The target was a bacterial antitoxin.

Target sequence: MDNRIEANPDICHGQPCIKGTRIMVYIIIELLESGLTPDDIVKDYYPQITKDDIKQCLHYAASLIKDQEYIPFEEATQH

Starting minibinder sequence: SAARDEREFQNLIPKVIRVIRKLEAKGAGKDLIQQAKNVIGEYQGDKTDSMVGILLRELQSLHAQLQAELAAQ

Folding the sequences together gives this model.
Amino acid sequence: MDNRIEANPDICHGQPCIKGTRIMVYIIIELLESGLTPDDIVKDYYPQITKDDIKQCLHYAASLIKDQEYIPFEEATQH
Amino acid sequence: SAARDEREFQNLIPKVIRVIRKLEAKGAGKDLIQQAKNVIGEYQGDKTDSMVGILLRELQSLHAQLQAELAAQ
């Protein structure tokens, strides 16, 4: 599987981006959260990427959350 | 500088998109929305020169216009 996600310190301030672009993974996640489909995103915002790129953004985000699920979401932010 | 403009442009994108989505849910602001989408898509290639400064100013103006349109709803 070709990895389409990279985190280059010189691009997007080290934020994960779709390789060859300056499109951050977090942007894709927010567009999906707002109700856009992958087809909508490619058609309306980023015709230079593919639906597979968007799928890899989701996979990357899910992997990060999976690796960090062991960190308790403690009450430190509730006081 | 182009580096500062790029950072500002990227930070602005999610803010603009959130306003666009709210307007789309209300069926409002079609022309402004299309202009903003065009500016966002135009940059995401690889530009790192004076073009990003131009696009930033355009997106800032469109963001303000979109917010005003949303407030009028």
């Amino acid at each position: 599987m070709d990895n389409r996600i990279e985190a280059n310190p010189d691009i997007c301030h080290g934020q994960p981006c779709i390789k060859g672009t300056r499109i951050m993974v977090y942007i894709i996640i927010e567009l999906l959260e707002s109700g856009l489909t992958p087809d909508d995103i490619v058609k309306d915002y980023y015709p230079q990427i593919t639906k597979d790129d968007i799928k890899q953004c989701l996979h990357y985000a899910a992997s990060l959350i999976k690796d960090q699920e062991y960190i308790p979401f403690e009450e430190a932010t509730q006081h | 500088s182009a580096a500062r403009d790029e950072r500002e442009f990227q930070n602005l994108i999610p803010k603009v998109i959130r306003v666009i989505r709210k307007l789309e849910a209300k069926g409002a602001g079609k022309d402004l929305i299309q202009q903003a989408k065009n500016v966002i898509g135009e940059y995401q290639g690889d530009k790192t020169d004076s073009m990003v400064g131009i696009l930033l100013r355009e997106l800032q103006s469109l963001h303000a216009q979109l917010q005003a349109e949303l407030a009028a709803q």

All structures and binding effects described here, however plausible, were computed rather than measured.

Note on the first mutant: arginine 21 to serine, glycine 41 to serine and tyrosine 43 to histidine were together expected to strengthen the complex. Ser21, on the binder's first helix, gave up a hydrogen bond to the backbone of target Ser34. On the second helix, Ser41 made no lasting contact, His43 lay against target Arg22 as tyrosine had, and Gln44 gained a hydrogen bond to target Gln48. These contacts did not clearly explain the gain. This mutant became the current lead.

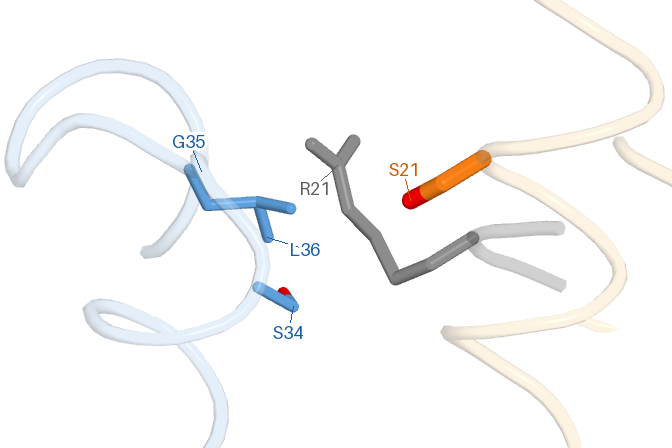
Arginine 21 to serine beside target Ser34, Gly35 and Leu36, with the old side chain gray, the new orange and target residues blue. Throughout, dashed lines are the polar contacts of just the one model drawn; the text counts only contacts that most of the models share.

Alanine 3 to isoleucine, asparagine 11 to glutamine and isoleucine 17 to leucine seemed to diminish predicted affinity sharply. In the current lead, Asn11 hydrogen-bonded to target Tyr26, and Ile17 sat against the target's hydrophobic Leu31, Leu36 and Tyr45. The mutant could not be placed reliably, leaving the cause unresolved.

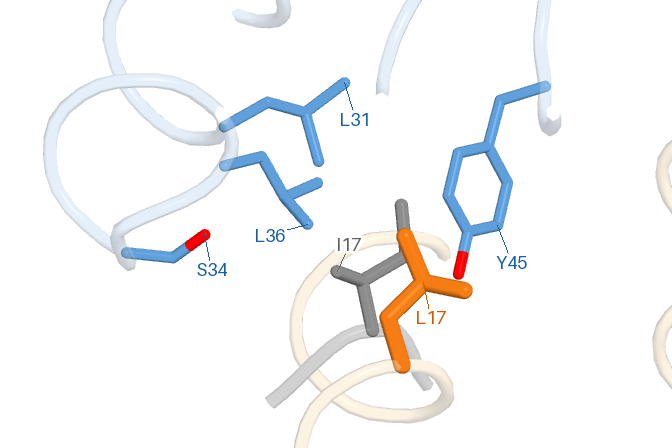
Isoleucine 17 to leucine near target Leu31, Leu36 and Tyr45.

Introducing arginine 7 to tryptophan, isoleucine 20 to tryptophan and serine 21 to tyrosine greatly lowered modelled affinity. The original residues had only grazed target His13, Tyr45 and Leu36, respectively. No dependable complex emerged, perhaps because the aromatic rings crowded the first helix's binding face.

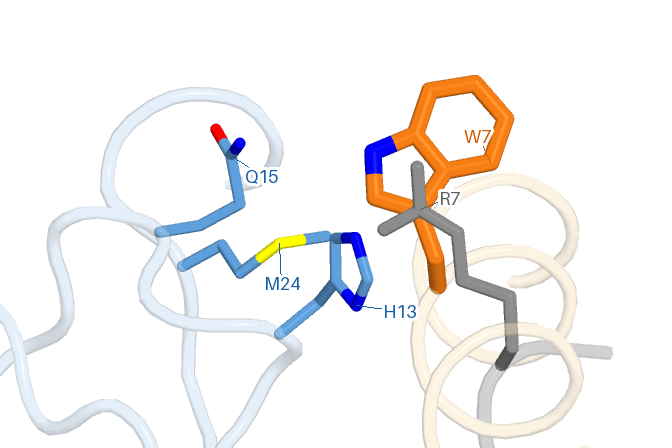
Arginine 7 to tryptophan near target His13, Gln15 and Met24.

Following glutamine 10 to isoleucine, asparagine 11 to leucine and lysine 37 to phenylalanine, predicted binding was far worse than for the current lead. The mutant's placement was uncertain, but hydrophobic side chains could not have reproduced the hydrogen bonds from Gln10 to the target's Arg22 backbone and from Asn11 to target Tyr26.

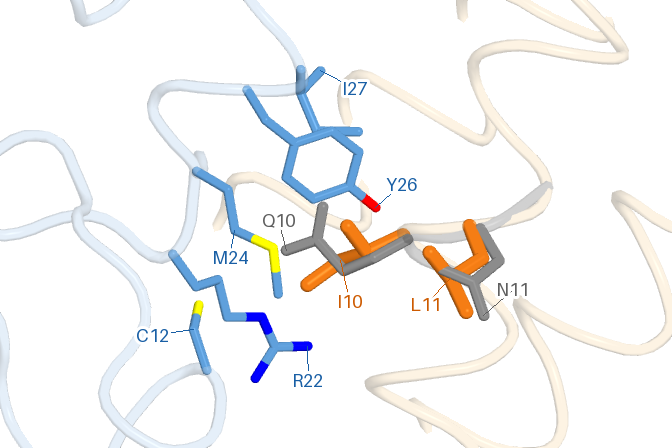
Glutamine 10 to isoleucine and asparagine 11 to leucine, overlaid on the earlier pose near target Arg22, Met24 and Tyr26.

My read on asparagine 11 to proline, isoleucine 17 to valine and serine 21 to arginine was a large predicted gain in affinity. Pro11 lost the hydrogen bond to target Tyr26, while the smaller Val17 still reached target Leu31, Leu36 and Tyr45. The restored Arg21 stretched along target Ser34, Gly35 and Leu36 and hydrogen-bonded to the Ser34 backbone. That reach plausibly helped, although its contribution was not isolated. All three mutations were carried forward.

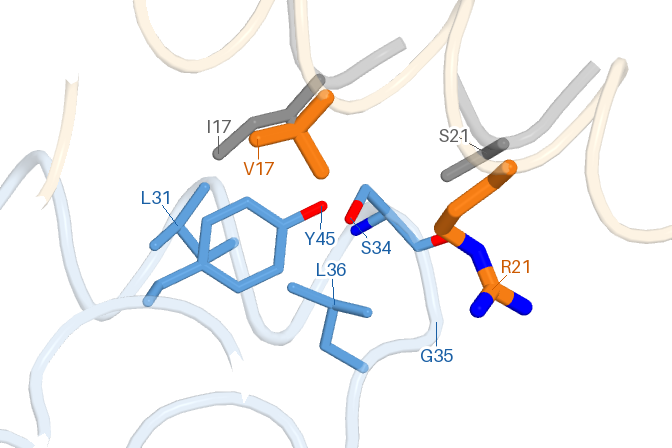
Isoleucine 17 to valine and serine 21 to arginine near target Leu31, Ser34, Leu36 and Tyr45.

The mutant combining valine 17 to phenylalanine, arginine 21 to tyrosine and glutamine 44 to threonine was computed to be a far worse binder than the current lead. No trustworthy arrangement was found. Phenylalanine may have overfilled valine's site, and the side chains that had bonded to the target backbone at Ser34, Arg22 and Ile23 were gone.

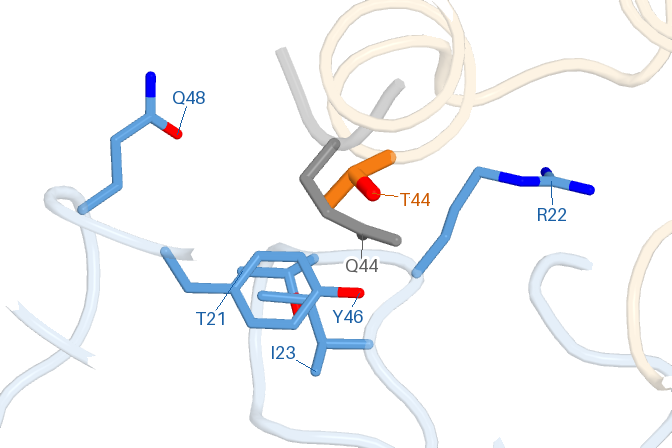
Glutamine 44 to threonine near target Arg22, Ile23 and Tyr46.

Note: proline 11 to leucine, alone, was expected to weaken the complex. Leucine rested against target Tyr26, which proline had only brushed, but binder Asp46 lost its backbone hydrogen bond to target Arg22. Extra hydrophobic contact here may have disturbed the fit elsewhere.

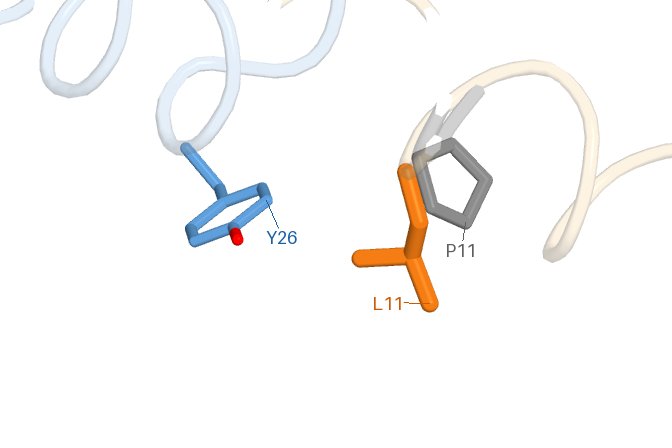
Proline 11 to leucine beside target Tyr26.

Proline 14 to glutamate, isoleucine 20 to leucine and glutamine 44 to glutamate appeared to cut computed affinity severely. Pro14 had nestled against target Ile27 and Glu30, so glutamate there risked charge repulsion. Glu44 also lacked the amide that lets glutamine donate hydrogen bonds to the target backbone. Without a reliable structure, both explanations remained inferences.

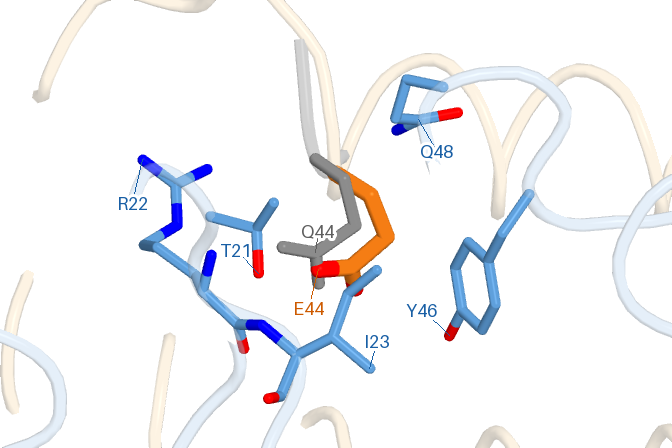
Glutamine 44 to glutamate, overlaid on the earlier pose near target Arg22, Ile23 and Tyr46.

Introducing lysine 37 to phenylalanine, serine 41 to valine and histidine 43 to tryptophan lowered predicted affinity steeply. The model settled on no convincing complex. Removing Lys37's salt bridge to target Asp44 and Ser41's hydrogen bond to the target's Tyr45 backbone may have contributed, as may the added bulk beside target Arg22.

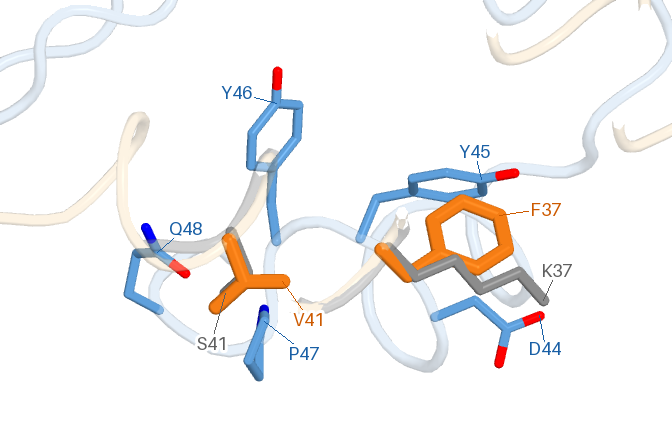
Lysine 37 to phenylalanine and serine 41 to valine, overlaid on the earlier pose near target Asp44 and Tyr45.

After proline 11 to isoleucine, arginine 21 to tyrosine and aspartate 46 to glutamate, the target was predicted to be bound less well than by the current lead. Ile11 only skimmed the target. Tyr21 still covered target Gly35 and Leu36 but lacked the bond to Ser34, and Glu46, in a binder loop, let go of target Arg22. The lost hydrogen bonds were a plausible cause.

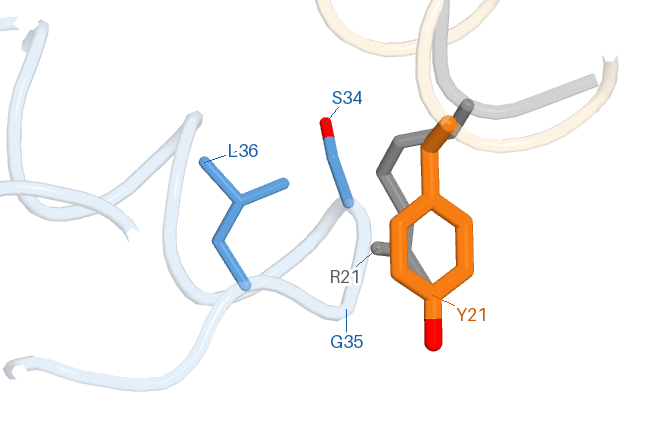
Arginine 21 to tyrosine beside target Ser34, Gly35 and Leu36.

I read valine 17 to serine, arginine 18 to proline and aspartate 46 to tyrosine as a large loss in modelled affinity. Ser17 kept only target Tyr45 among valine's partners. The binder shifted, pulling Pro14 off target Ile27 and Glu30 and breaking Arg21's bond to target Ser34. A polar residue at a hydrophobic site and a mid-helix proline were both reasonable suspects.

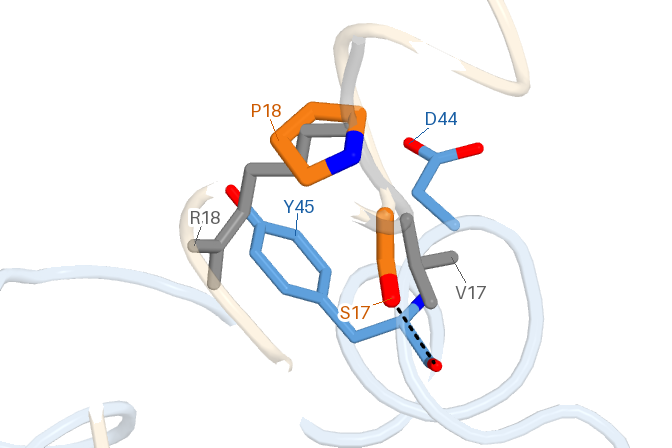
Valine 17 to serine and arginine 18 to proline near target Asp44 and Tyr45, with the old binder overlaid on the new pose.

Against this target, the mutant with isoleucine 20 to tryptophan, lysine 37 to arginine and isoleucine 40 to tryptophan was a much poorer predicted binder. Both tryptophans retained contact with target Tyr45, and Trp40 with target Tyr46, but Arg37 lost the salt bridge to target Asp44 despite its charge. Binder Val17 also left target Leu36, suggesting that the larger rings disturbed the fit.

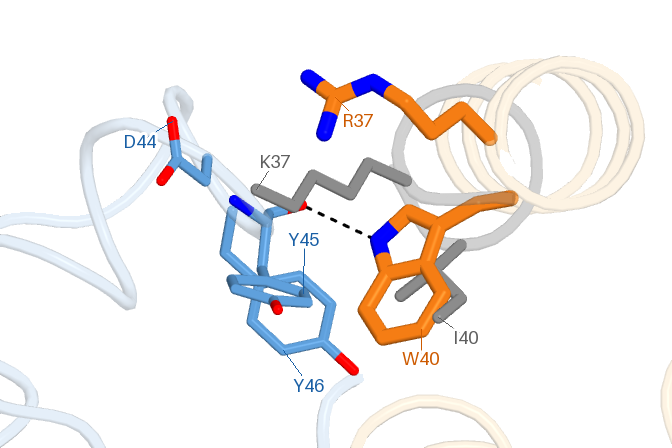
Isoleucine 40 to tryptophan and lysine 37 to arginine near target Asp44, Tyr45 and Tyr46.

Note: glutamine 44 to alanine, on its own, was expected to strengthen the complex greatly. Glutamine had hydrogen-bonded to the backbone of target Arg22 and Ile23. Alanine stayed against target Ile23 and Tyr46, and its own backbone bonded to that of Arg22. Binder Ile13 now reached target Ile27, and binder Ser41 gained a backbone hydrogen bond to target Gln48. The small, helix-favoring residue probably allowed closer seating. This mutant became the current lead.

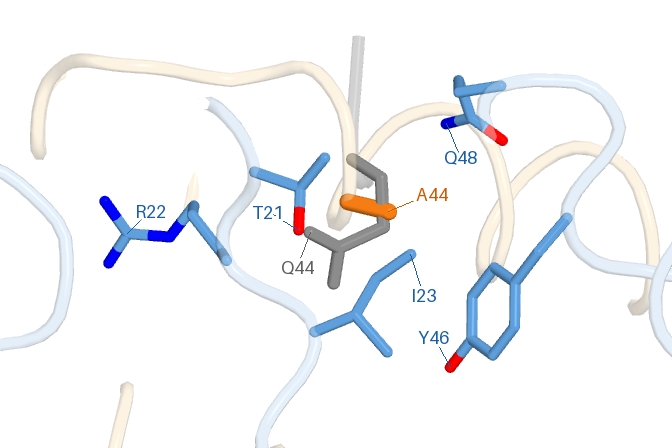
Glutamine 44 to alanine near target Arg22, Ile23, Tyr46 and Gln48.

Isoleucine 20 to tryptophan, arginine 21 to lysine and lysine 37 to glycine seemed to reduce predicted affinity drastically. The binding geometry was unresolved. Glycine removed the side chain that had met target Asp44 and Tyr45 and may have loosened the second helix, while Trp20 may have crowded that same tyrosine.

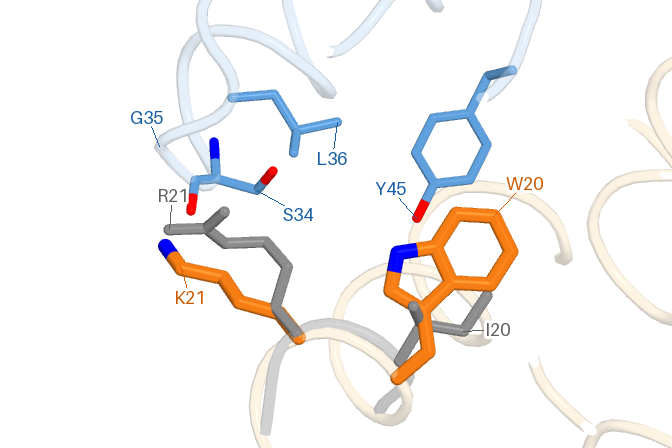
Arginine 21 to lysine and isoleucine 20 to tryptophan, overlaid on the earlier pose near target Ser34, Leu36 and Tyr45.

Introducing lysine 37 to leucine, histidine 43 to tryptophan and threonine 48 to aspartate greatly lowered computed affinity. The binder docked differently, with Trp43 engaging target His13, whereas histidine had grazed target Arg22. Leu37 kept target Tyr45 but lost Asp44, and binder Asp48 lacked threonine's backbone bond to Arg22. The new contacts apparently could not replace the old.

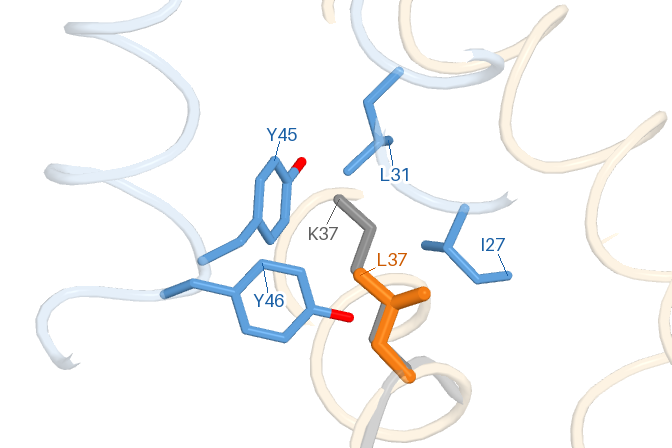
Lysine 37 to leucine near target Tyr45 and Tyr46, with the old binder overlaid on the new pose.

Following valine 17 to leucine, isoleucine 20 to valine and aspartate 46 to histidine, modelled binding fell below that of the current lead. Leu17 missed target Leu36, Val20 scarcely reached target Tyr45, and His46 lost the backbone bond to target Arg22. Despite new hydrogen bonds elsewhere, even these modest aliphatic changes seemed to loosen the packing.

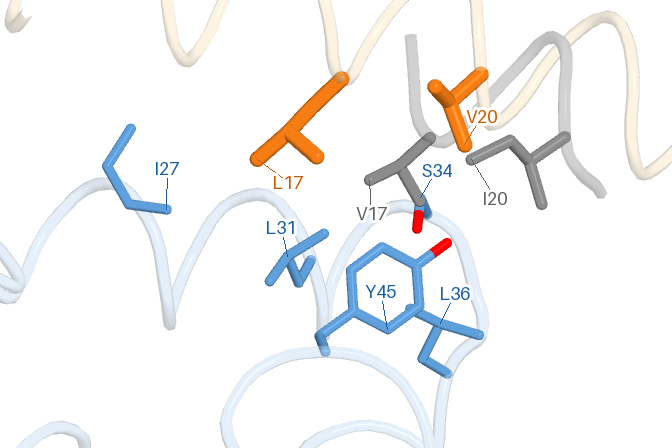
Valine 17 to leucine and isoleucine 20 to valine near target Leu31, Leu36 and Tyr45.

My read on glycine 29 to asparagine, lysine 37 to methionine and glutamine 65 to glutamate was probably no real difference in predicted affinity. Binder positions 29 and 65 made no persistent target contact. Met37 lost the salt bridge but still lay along target Asp44 and Tyr45, suggesting that a long, flexible chain mattered more than charge. The mutations were not kept.

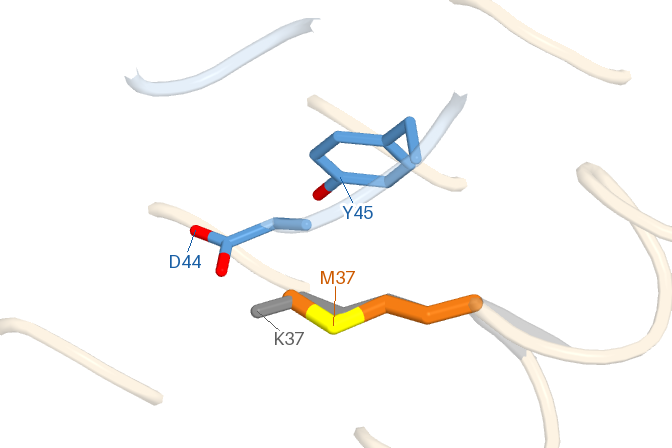
Lysine 37 to methionine beside target Asp44 and Tyr45.

The mutant carrying valine 17 to arginine, arginine 18 to lysine and alanine 44 to aspartate was predicted to bind far worse than the current lead. It had no credible placement. Charges now occupied positions that had faced target Leu31 and Leu36 (position 17) and Ile23 and Tyr46 (position 44), where burying them would probably be costly.

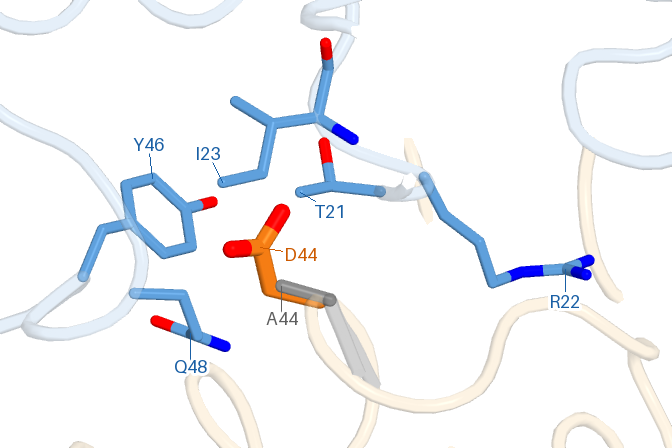
Alanine 44 to aspartate, overlaid on the earlier pose near target Arg22, Ile23 and Tyr46.

Note: serine 41 to lysine, histidine 43 to tyrosine and alanine 71 to glutamate were expected to weaken the complex. Lys41 added contact with target Pro47 and Tyr43 with target Arg22, while Glu71 had no steady partner. However, binder Ile13 and Ile20 lost their packing against target Ile27 and Tyr45, and binder Asp46 its bond to Arg22. Local gains seemingly came at the expense of overall fit.

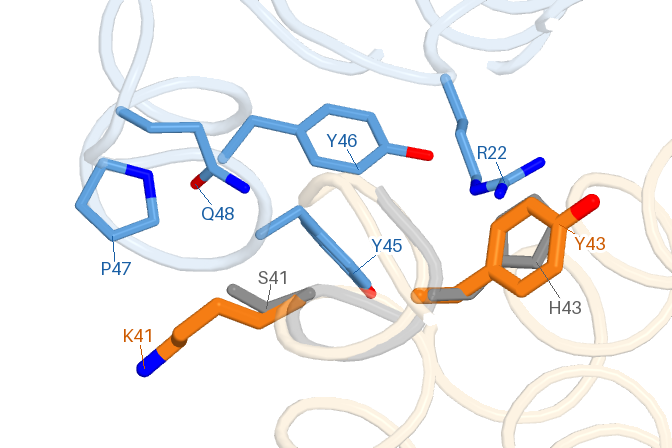
Serine 41 to lysine and histidine 43 to tyrosine near target Arg22, Pro47 and Gln48.

The best design overall was the lead produced by glutamine 44 to alanine. It differed from the start at Pro11, Val17, Ser41, His43 and Ala44, and was predicted to bind far better, with a confidently modelled interface.

Final sequence: SAARDEREFQPLIPKVVRVIRKLEAKGAGKDLIQQAKNVISEHAGDKTDSMVGILLRELQSLHAQLQAELAAQ

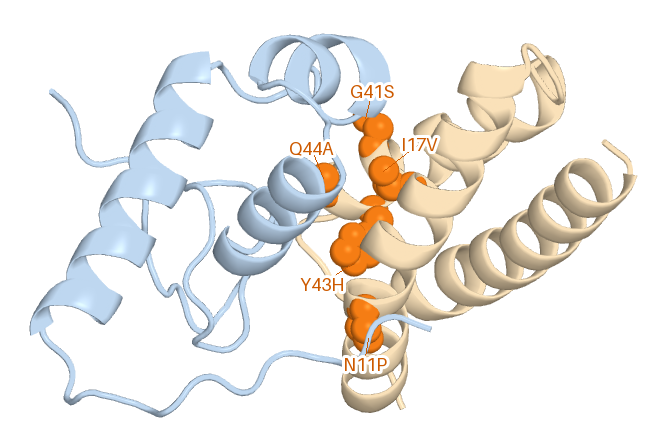
The final complex, with the target pale blue, the binder pale orange and side chains that differ from the start as orange spheres.

The predictions favored compact hydrophobic residues at binder Ile13, Pro14, Val17, Ile20 and Ile40, covering target Ile27, Leu31, Leu36, Tyr45 and Tyr46. Around these, they favored Arg21 reaching the target's Ser34 backbone, lysine or methionine at position 37 along target Asp44, and Pro11 over leucine. The clearest preference was for a small alanine at position 44, whose backbone met target Arg22. That arginine was also held by salt bridges from binder Glu6 and Asp49 and by hydrogen bonds from binder Gln10, Asp46 and Thr48. Judging from combined mutations, the things to avoid were bulky aromatics at positions 17, 20, 37 and 40, tryptophan at 43, polar residues at 17, acids at 14 and 44, and loop changes that released target Arg22.